# Edge to edge: a minibinder for a gamma-butyrobetaine hydroxylase-like domain

The surface this binder covers consists mainly of two beta strands, the loops beside them and a tryptophan from a helix. It belongs to the gamma-butyrobetaine hydroxylase-like N-terminal domain-containing protein. All structures and binding changes described here are computational predictions, not laboratory observations.

The target sequence: MPLEPNQLKVDTEQQRLFLMWDDGTQKDFSHAQLRASCPCGFCRAKRLRQQDVHYPDHVAISAIYSQGYGIQICFDDGHDKGIFPWAFLKELNG

The starting 63-residue minibinder: QREFILGFPGGTIRARDDTVILEMDSGTIEAPASESREVARRYKVIPFDYDPPDRTLAIIFAN

Structure prediction before any mutation:
Amino acid sequence: MPLEPNQLKVDTEQQRLFLMWDDGTQKDFSHAQLRASCPCGFCRAKRLRQQDVHYPDHVAISAIYSQGYGIQICFDDGHDKGIFPWAFLKELNG
Amino acid sequence: QREFILGFPGGTIRARDDTVILEMDSGTIEAPASESREVARRYKVIPFDYDPPDRTLAIIFAN
């Protein structure tokens, strides 16, 4: 099974990220959920130290950059440190 | 207007309003969104389709 999905779709009006894999797996995330789930070292450390991290309800993805094993997702709140591996996205609830 | 950026090896695609802009080392191409699939094929970049009425950008990865 390939790590990379066969399609990624960004909906900027509804603020959704949709992913589809060849094995029939489909994922549909809100941009806010992705921001809250950011796996970068800084965000992970905050979750381990702090129970609740406030993220804006209206955060949106402004850019995506290919990283081969996943994607860098940049958000309009200025946070651009999140690299989301394909396996992470495939296992994340959505 | 909000702009969406897709980066890939060899260039970037900017999607805004009804327009896509492909920026490569070889040059910059600006085209209507309706031509986005043809532009991707013509310039041999990551397959994409930008649909402004649905406000979606889709990327078709090679299997």

The binder's first strand pairs with target S62 to S66 through backbone hydrogen bonds, while its sixth strand and the following loop run along target N6 to T12. Each variant is compared with the incumbent, the best design so far, and its substitutions carry forward only if it takes over.

## L57E

Can glutamate replace leucine in the sixth strand? L57E is predicted to be harmful. L57 makes backbone hydrogen bonding with target V10, whereas the variant has no reliable bound structure. A charge may be unwelcome beside that nonpolar valine.

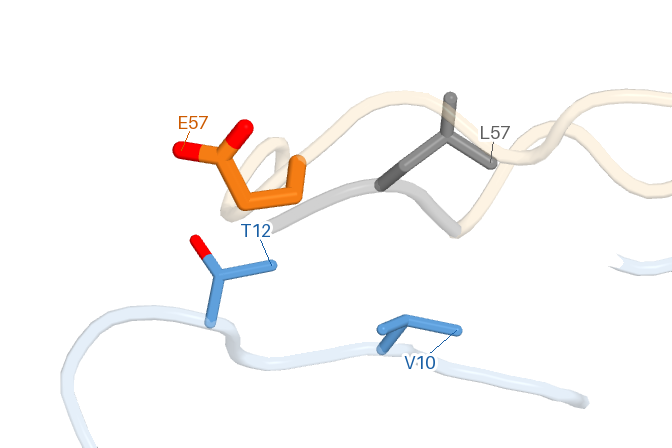
L57E beside target V10 and T12, with the old side chain in gray, the new one in orange and target residues in blue. These views use one predicted model apiece and draw its polar contacts as dashes; the description keeps to bonds found in a majority of the models.

## F61S

What does serine do in the binder's C-terminal loop? With F61S, computed binding goes down. The original ring rests against target E4, P5, N6, Q7, L8 and W86, and its backbone bonds to N6. Serine is probably too small to cover that patch, and the binder's placement becomes uncertain.

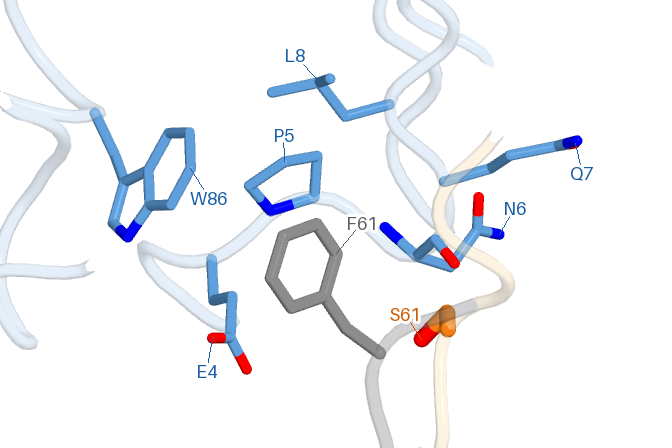
F61S laid onto the earlier pose, with target E4 to L8 and W86.

## G7Y

Is there a place for tyrosine in the first strand? G7Y underperforms in silico. G7 pairs with the backbone of target I64 and S66, but no convincing complex emerges with tyrosine. A bulky ring where there was no side chain may obstruct the pairing.

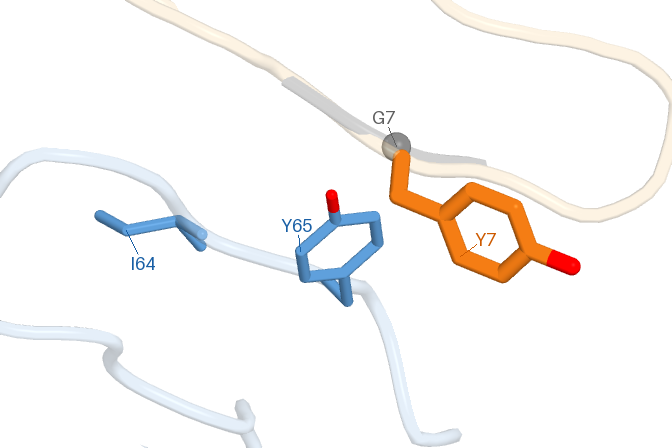
G7Y laid onto the earlier pose, beside target I64 and Y65.

## F61L

Can another hydrophobic residue stand in for the loop's phenylalanine? F61L is predicted to be harmful, and the variant cannot be placed with confidence. Leucine is greasy but lacks a broad, flat face, which may be needed to span target P5, L8 and W86.

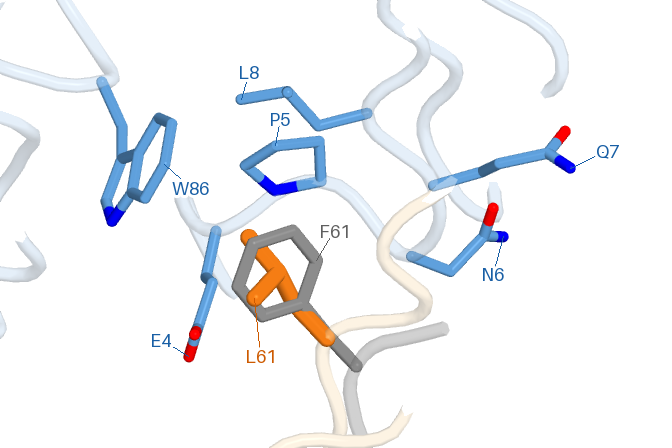
F61L among target E4 to L8 and W86.

## I59L

What happens when a sixth-strand isoleucine becomes its isomer? I59L lowers computed binding. I59 pairs with the backbone of target L8, while the leucine variant's binding mode is unresolved. Isoleucine branches at its beta carbon, a shape that favors strands and may help here.

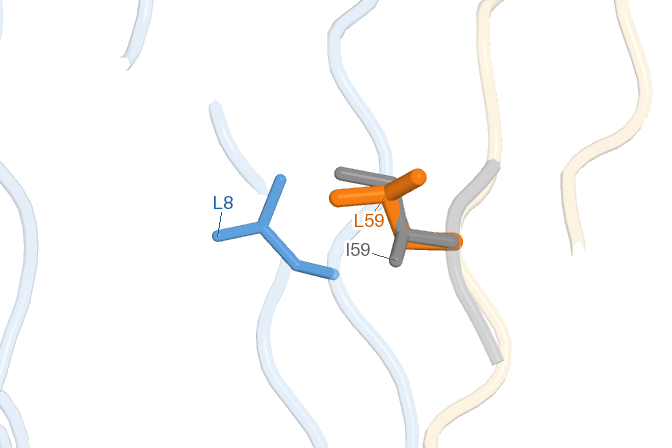
I59L next to target L8.

## I59Y, F61Y and N63R

How do larger side chains fare near the binder's C terminus? Together, I59Y, F61Y and N63R underperform in silico. The original residues pair with target L8, cover the W86 patch and hydrogen-bond to target D22, respectively. Crowding is plausible, but there is no trustworthy complex to show it.

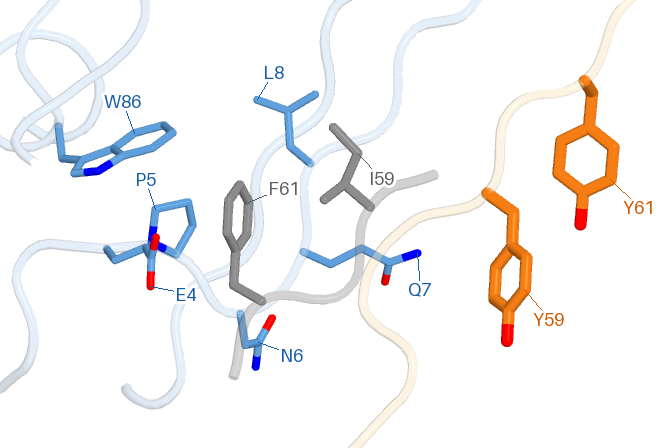
F61Y and I59Y laid onto the earlier pose, with target E4 to L8 and W86.

## G7F, R55H and F61L

What if both strands and the terminal loop change at once? Computed binding falls with G7F, R55H and F61L, and the docking is uncertain. In the incumbent, R55 bonds through its backbone to target T12 and leans on E13. F61L is already unfavorable alone, and a ring replacing G7 may again disturb strand pairing.

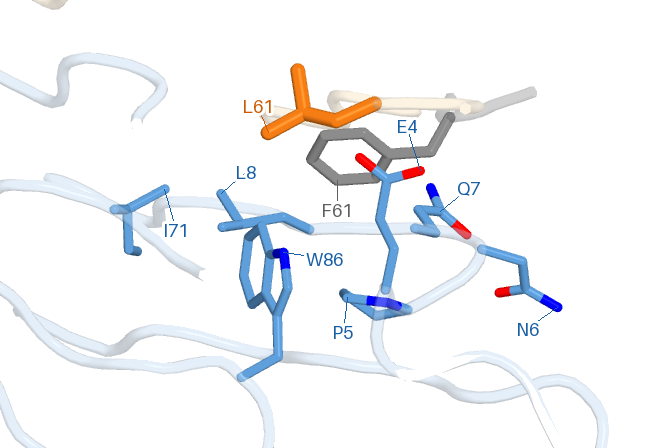
F61L laid onto the earlier pose, near target E4 to L8, I71 and W86.

## R55K, I59G and F61D

Does the interface accept smaller side chains? The combination of R55K, I59G and F61D is predicted to be harmful, leaving no dependable bound arrangement. Lysine preserves the charge near target E13, but glycine may loosen the strand opposite L8, and aspartate would bring an acid near E4.

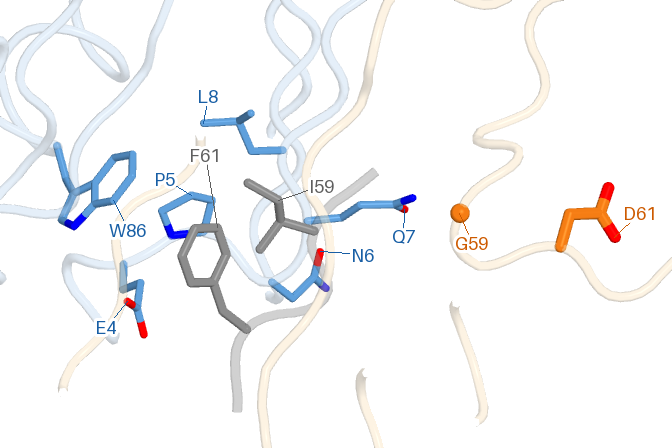
F61D and I59G laid onto the earlier pose, with target E4 to L8 and W86.

## A58T

How does threonine compare with alanine in the sixth strand? A58T outperforms in silico and becomes the incumbent. Alanine touches target K9, and threonine reaches Q7 as well. Its beta branch suits a strand, and its partly polar surface probably suits those long, polar neighbors.

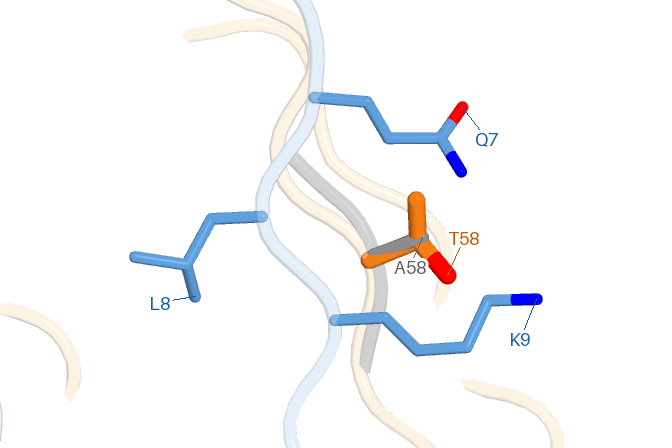
A58T across from target Q7, L8 and K9.

## F4L, T58E and F61L

What comes of trading two rings for leucines and adding an acid? With F4L, T58E and F61L, computed binding goes down. In the first strand, L4 keeps target V10 and T12 but loses I61 through I64. Binder L61 no longer nestles against target N6, Q7 or L8. E58 gains a hydrogen bond to target Q7, apparently too little to offset the lost packing.

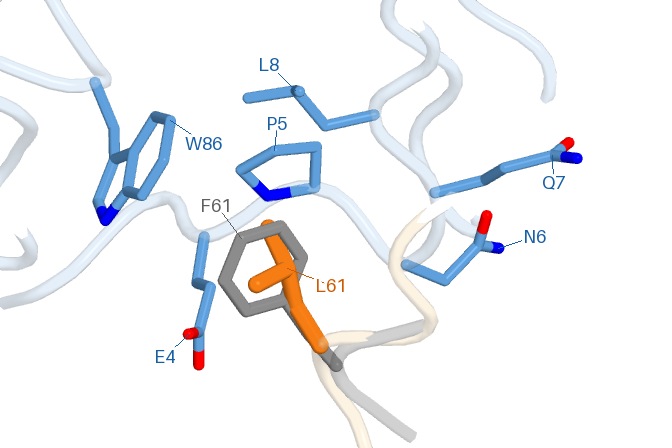
F61L beside target E4 to L8 and W86.

## I5V, R55L and I59V

Can the strands take shorter, nonpolar side chains? I5V, R55L and I59V jointly underperform in silico. Backbone pairing survives, L55 keeps arginine's contacts, and V5 even adds target Y65. However, V59 loses the side-chain contact that I59 makes with target L8 in this incumbent, a possible cause that the variant does not isolate.

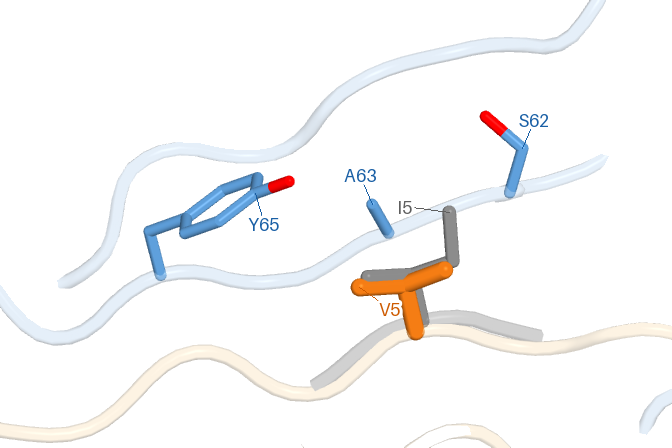
I5V with target S62, A63 and Y65.

## F4N, D54K and A62S

What follows from a polar residue in the first strand plus two loop changes? F4N, D54K and A62S are predicted to be harmful as a set, and the binder finds no well-defined position. D54 only grazes target D11, and A62 has no consistent partner. Suspicion therefore falls on losing F4, which covers target V10, T12 and I61 through I64.

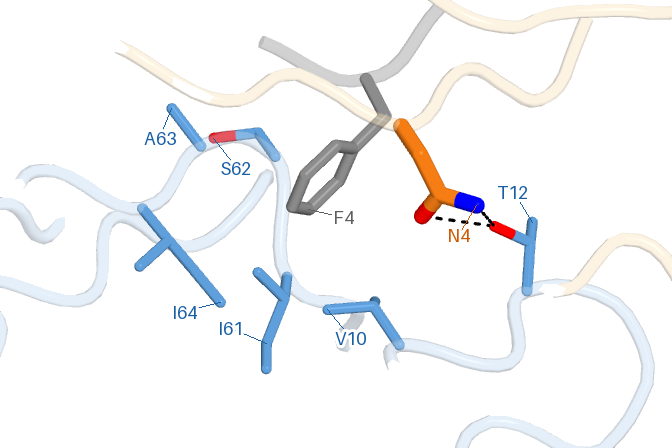
F4N amid target V10, T12 and I61 to I64.

## L6F

Does an aromatic ring suit the middle of the first strand? With L6F, computed binding goes up sharply, making this the incumbent, with A58T retained. Leucine merely brushes target I64, whereas phenylalanine settles against it, and binder I5 gains contact with target Y65. The larger ring likely buries more nonpolar surface and steadies the paired strands.

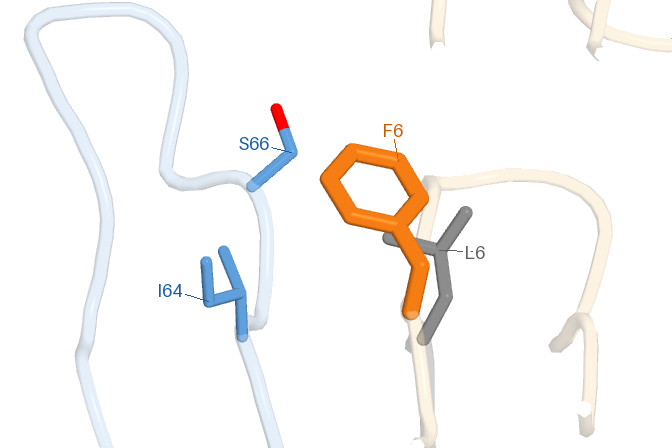
L6F beside target I64 and S66.

## E3T, F4M and I60N

How about changes at the start of the first strand and the end of the sixth? E3T, F4M and I60N are predicted to be helpful together, and all join the incumbent. I60 hardly reaches target N6 and Q7, but the amide-bearing N60 hydrogen-bonds to Q7. Flexible, nonpolar M4 keeps target V10, T12, I61 and S62 while giving up A63 and I64. T3, like E3, only skims S62. The new hydrogen bond may contribute, though no substitution can be credited alone.

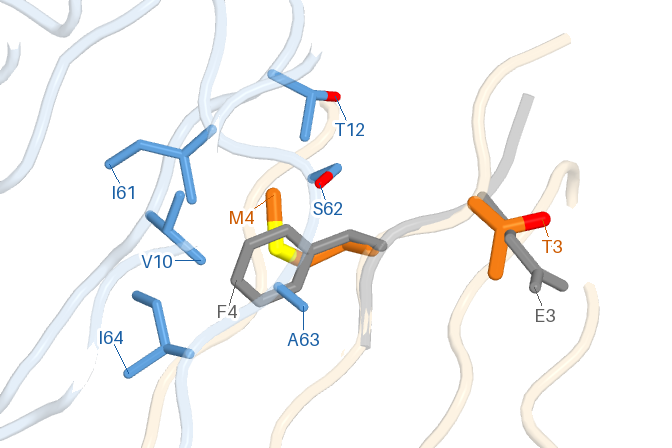
F4M and E3T with target V10, T12 and I61 to I64.

## L57M

Is methionine interchangeable with the sixth strand's leucine? L57M underperforms in silico. Both residues pair with the backbone of target V10, so the contacts do not explain the difference.

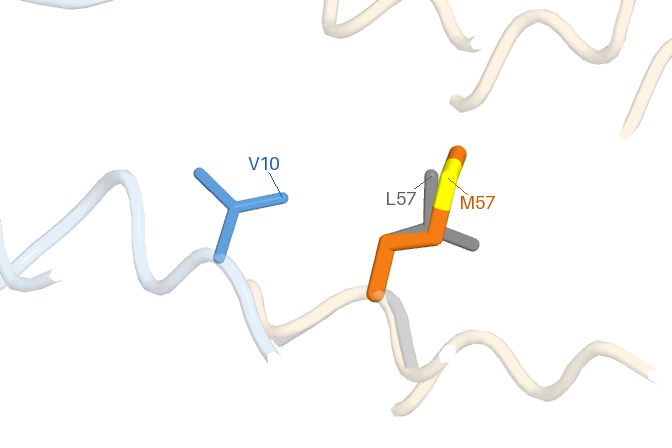
L57M next to target V10.

## R2M, L57V and F61I

What do nonpolar replacements in the terminal loops and sixth strand bring? Computed binding drops steeply with R2M, L57V and F61I. Binder residue 2 trades a faint contact with target D76 for packing against T12, V57 stays paired with V10, and T56 picks up target D11. But the isoleucine at 61 loses target Q7 and W86, M4 loses T12 and S62, and I5 loses Y65. The losses along both edges seem to outweigh the gains.

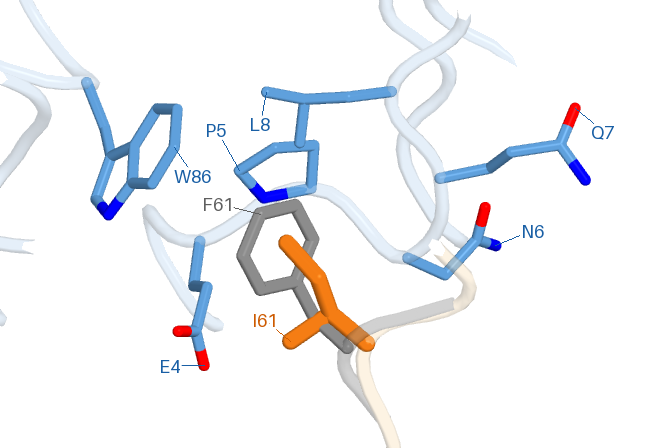
F61I among target E4 to L8 and W86.

## F6N, R55P and F61Y

What if two phenylalanines give way to more polar residues and proline enters a strand? F6N, R55P and F61Y are predicted to be very harmful, with no credible bound geometry. Asparagine removes the ring against target I64, proline lacks a backbone NH to offer target T12, and tyrosine adds a hydroxyl near W86. Any of these could contribute.

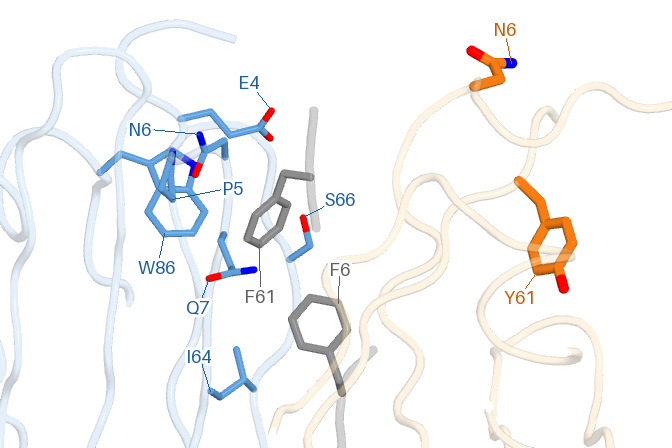
F61Y and F6N laid onto the earlier pose, with target E4 to Q7, I64, S66 and W86.

## F61T

Can threonine do the job of the loop's ring? F61T underperforms by a wide margin in silico. T61 keeps the backbone pairing with target N6 and adds hydrogen bonds to the backbone of P5 and N6, but its packing shrinks to E4 alone. Polar bonds appear to be poor compensation for uncovering L8 and W86.

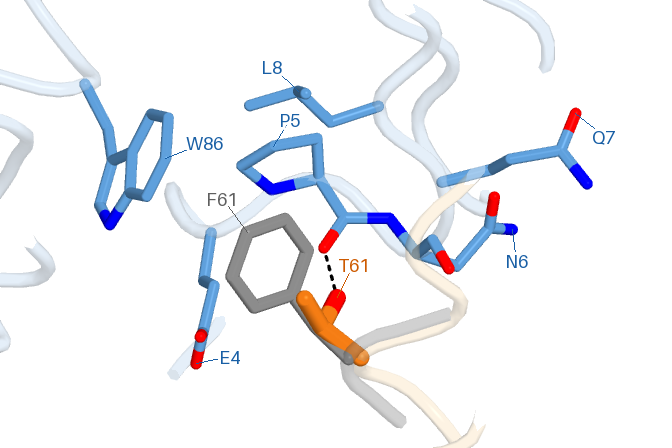
F61T with target E4 to L8 and W86.

## The design with E3T, F4M, L6F, A58T and I60N

The best design of the series carries these five substitutions. It far outperforms the start in silico, and its interface is predicted with confidence.

Its sequence: QRTMIFGFPGGTIRARDDTVILEMDSGTIEAPASESREVARRYKVIPFDYDPPDRTLTINFAN

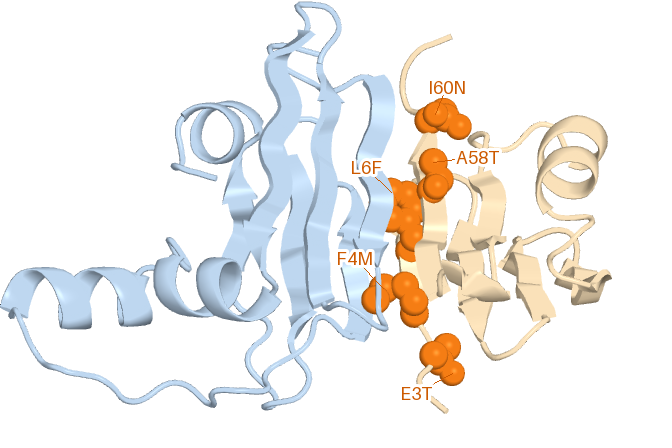
The whole final complex, with the target in pale blue, the binder in pale orange and side chains that differ from the start as orange spheres.

## What this target wants from a binder

The predictions favor backbone pairing along both target strands. Binder I5 and G7 meet target S62, I64 and S66, while binder R55, L57, I59 and F61 meet target T12, V10, L8 and N6.

Nonpolar side chains complete the fit. The models prefer phenylalanine at binder position 6, against target I64, and at 61, over target P5, L8 and W86. Position 4 suits a sizeable hydrophobe, methionine or phenylalanine, that reaches both target V10 and I61. Along the sixth strand, the favored pattern alternates: leucine at 57 and isoleucine at 59, with threonine at 58 and possibly asparagine at 60 facing the polar surface of target K9 and Q7.

The predictions argue against a bulky ring at binder position 7, an acid at 57 and, most consistently, replacing F61, since every variant that does so underperforms, whether alone or in combination. Even conservative swaps at 57 and 59 lower computed binding, and extra hydrogen bonds do not appear to repay the loss of the ring at 61.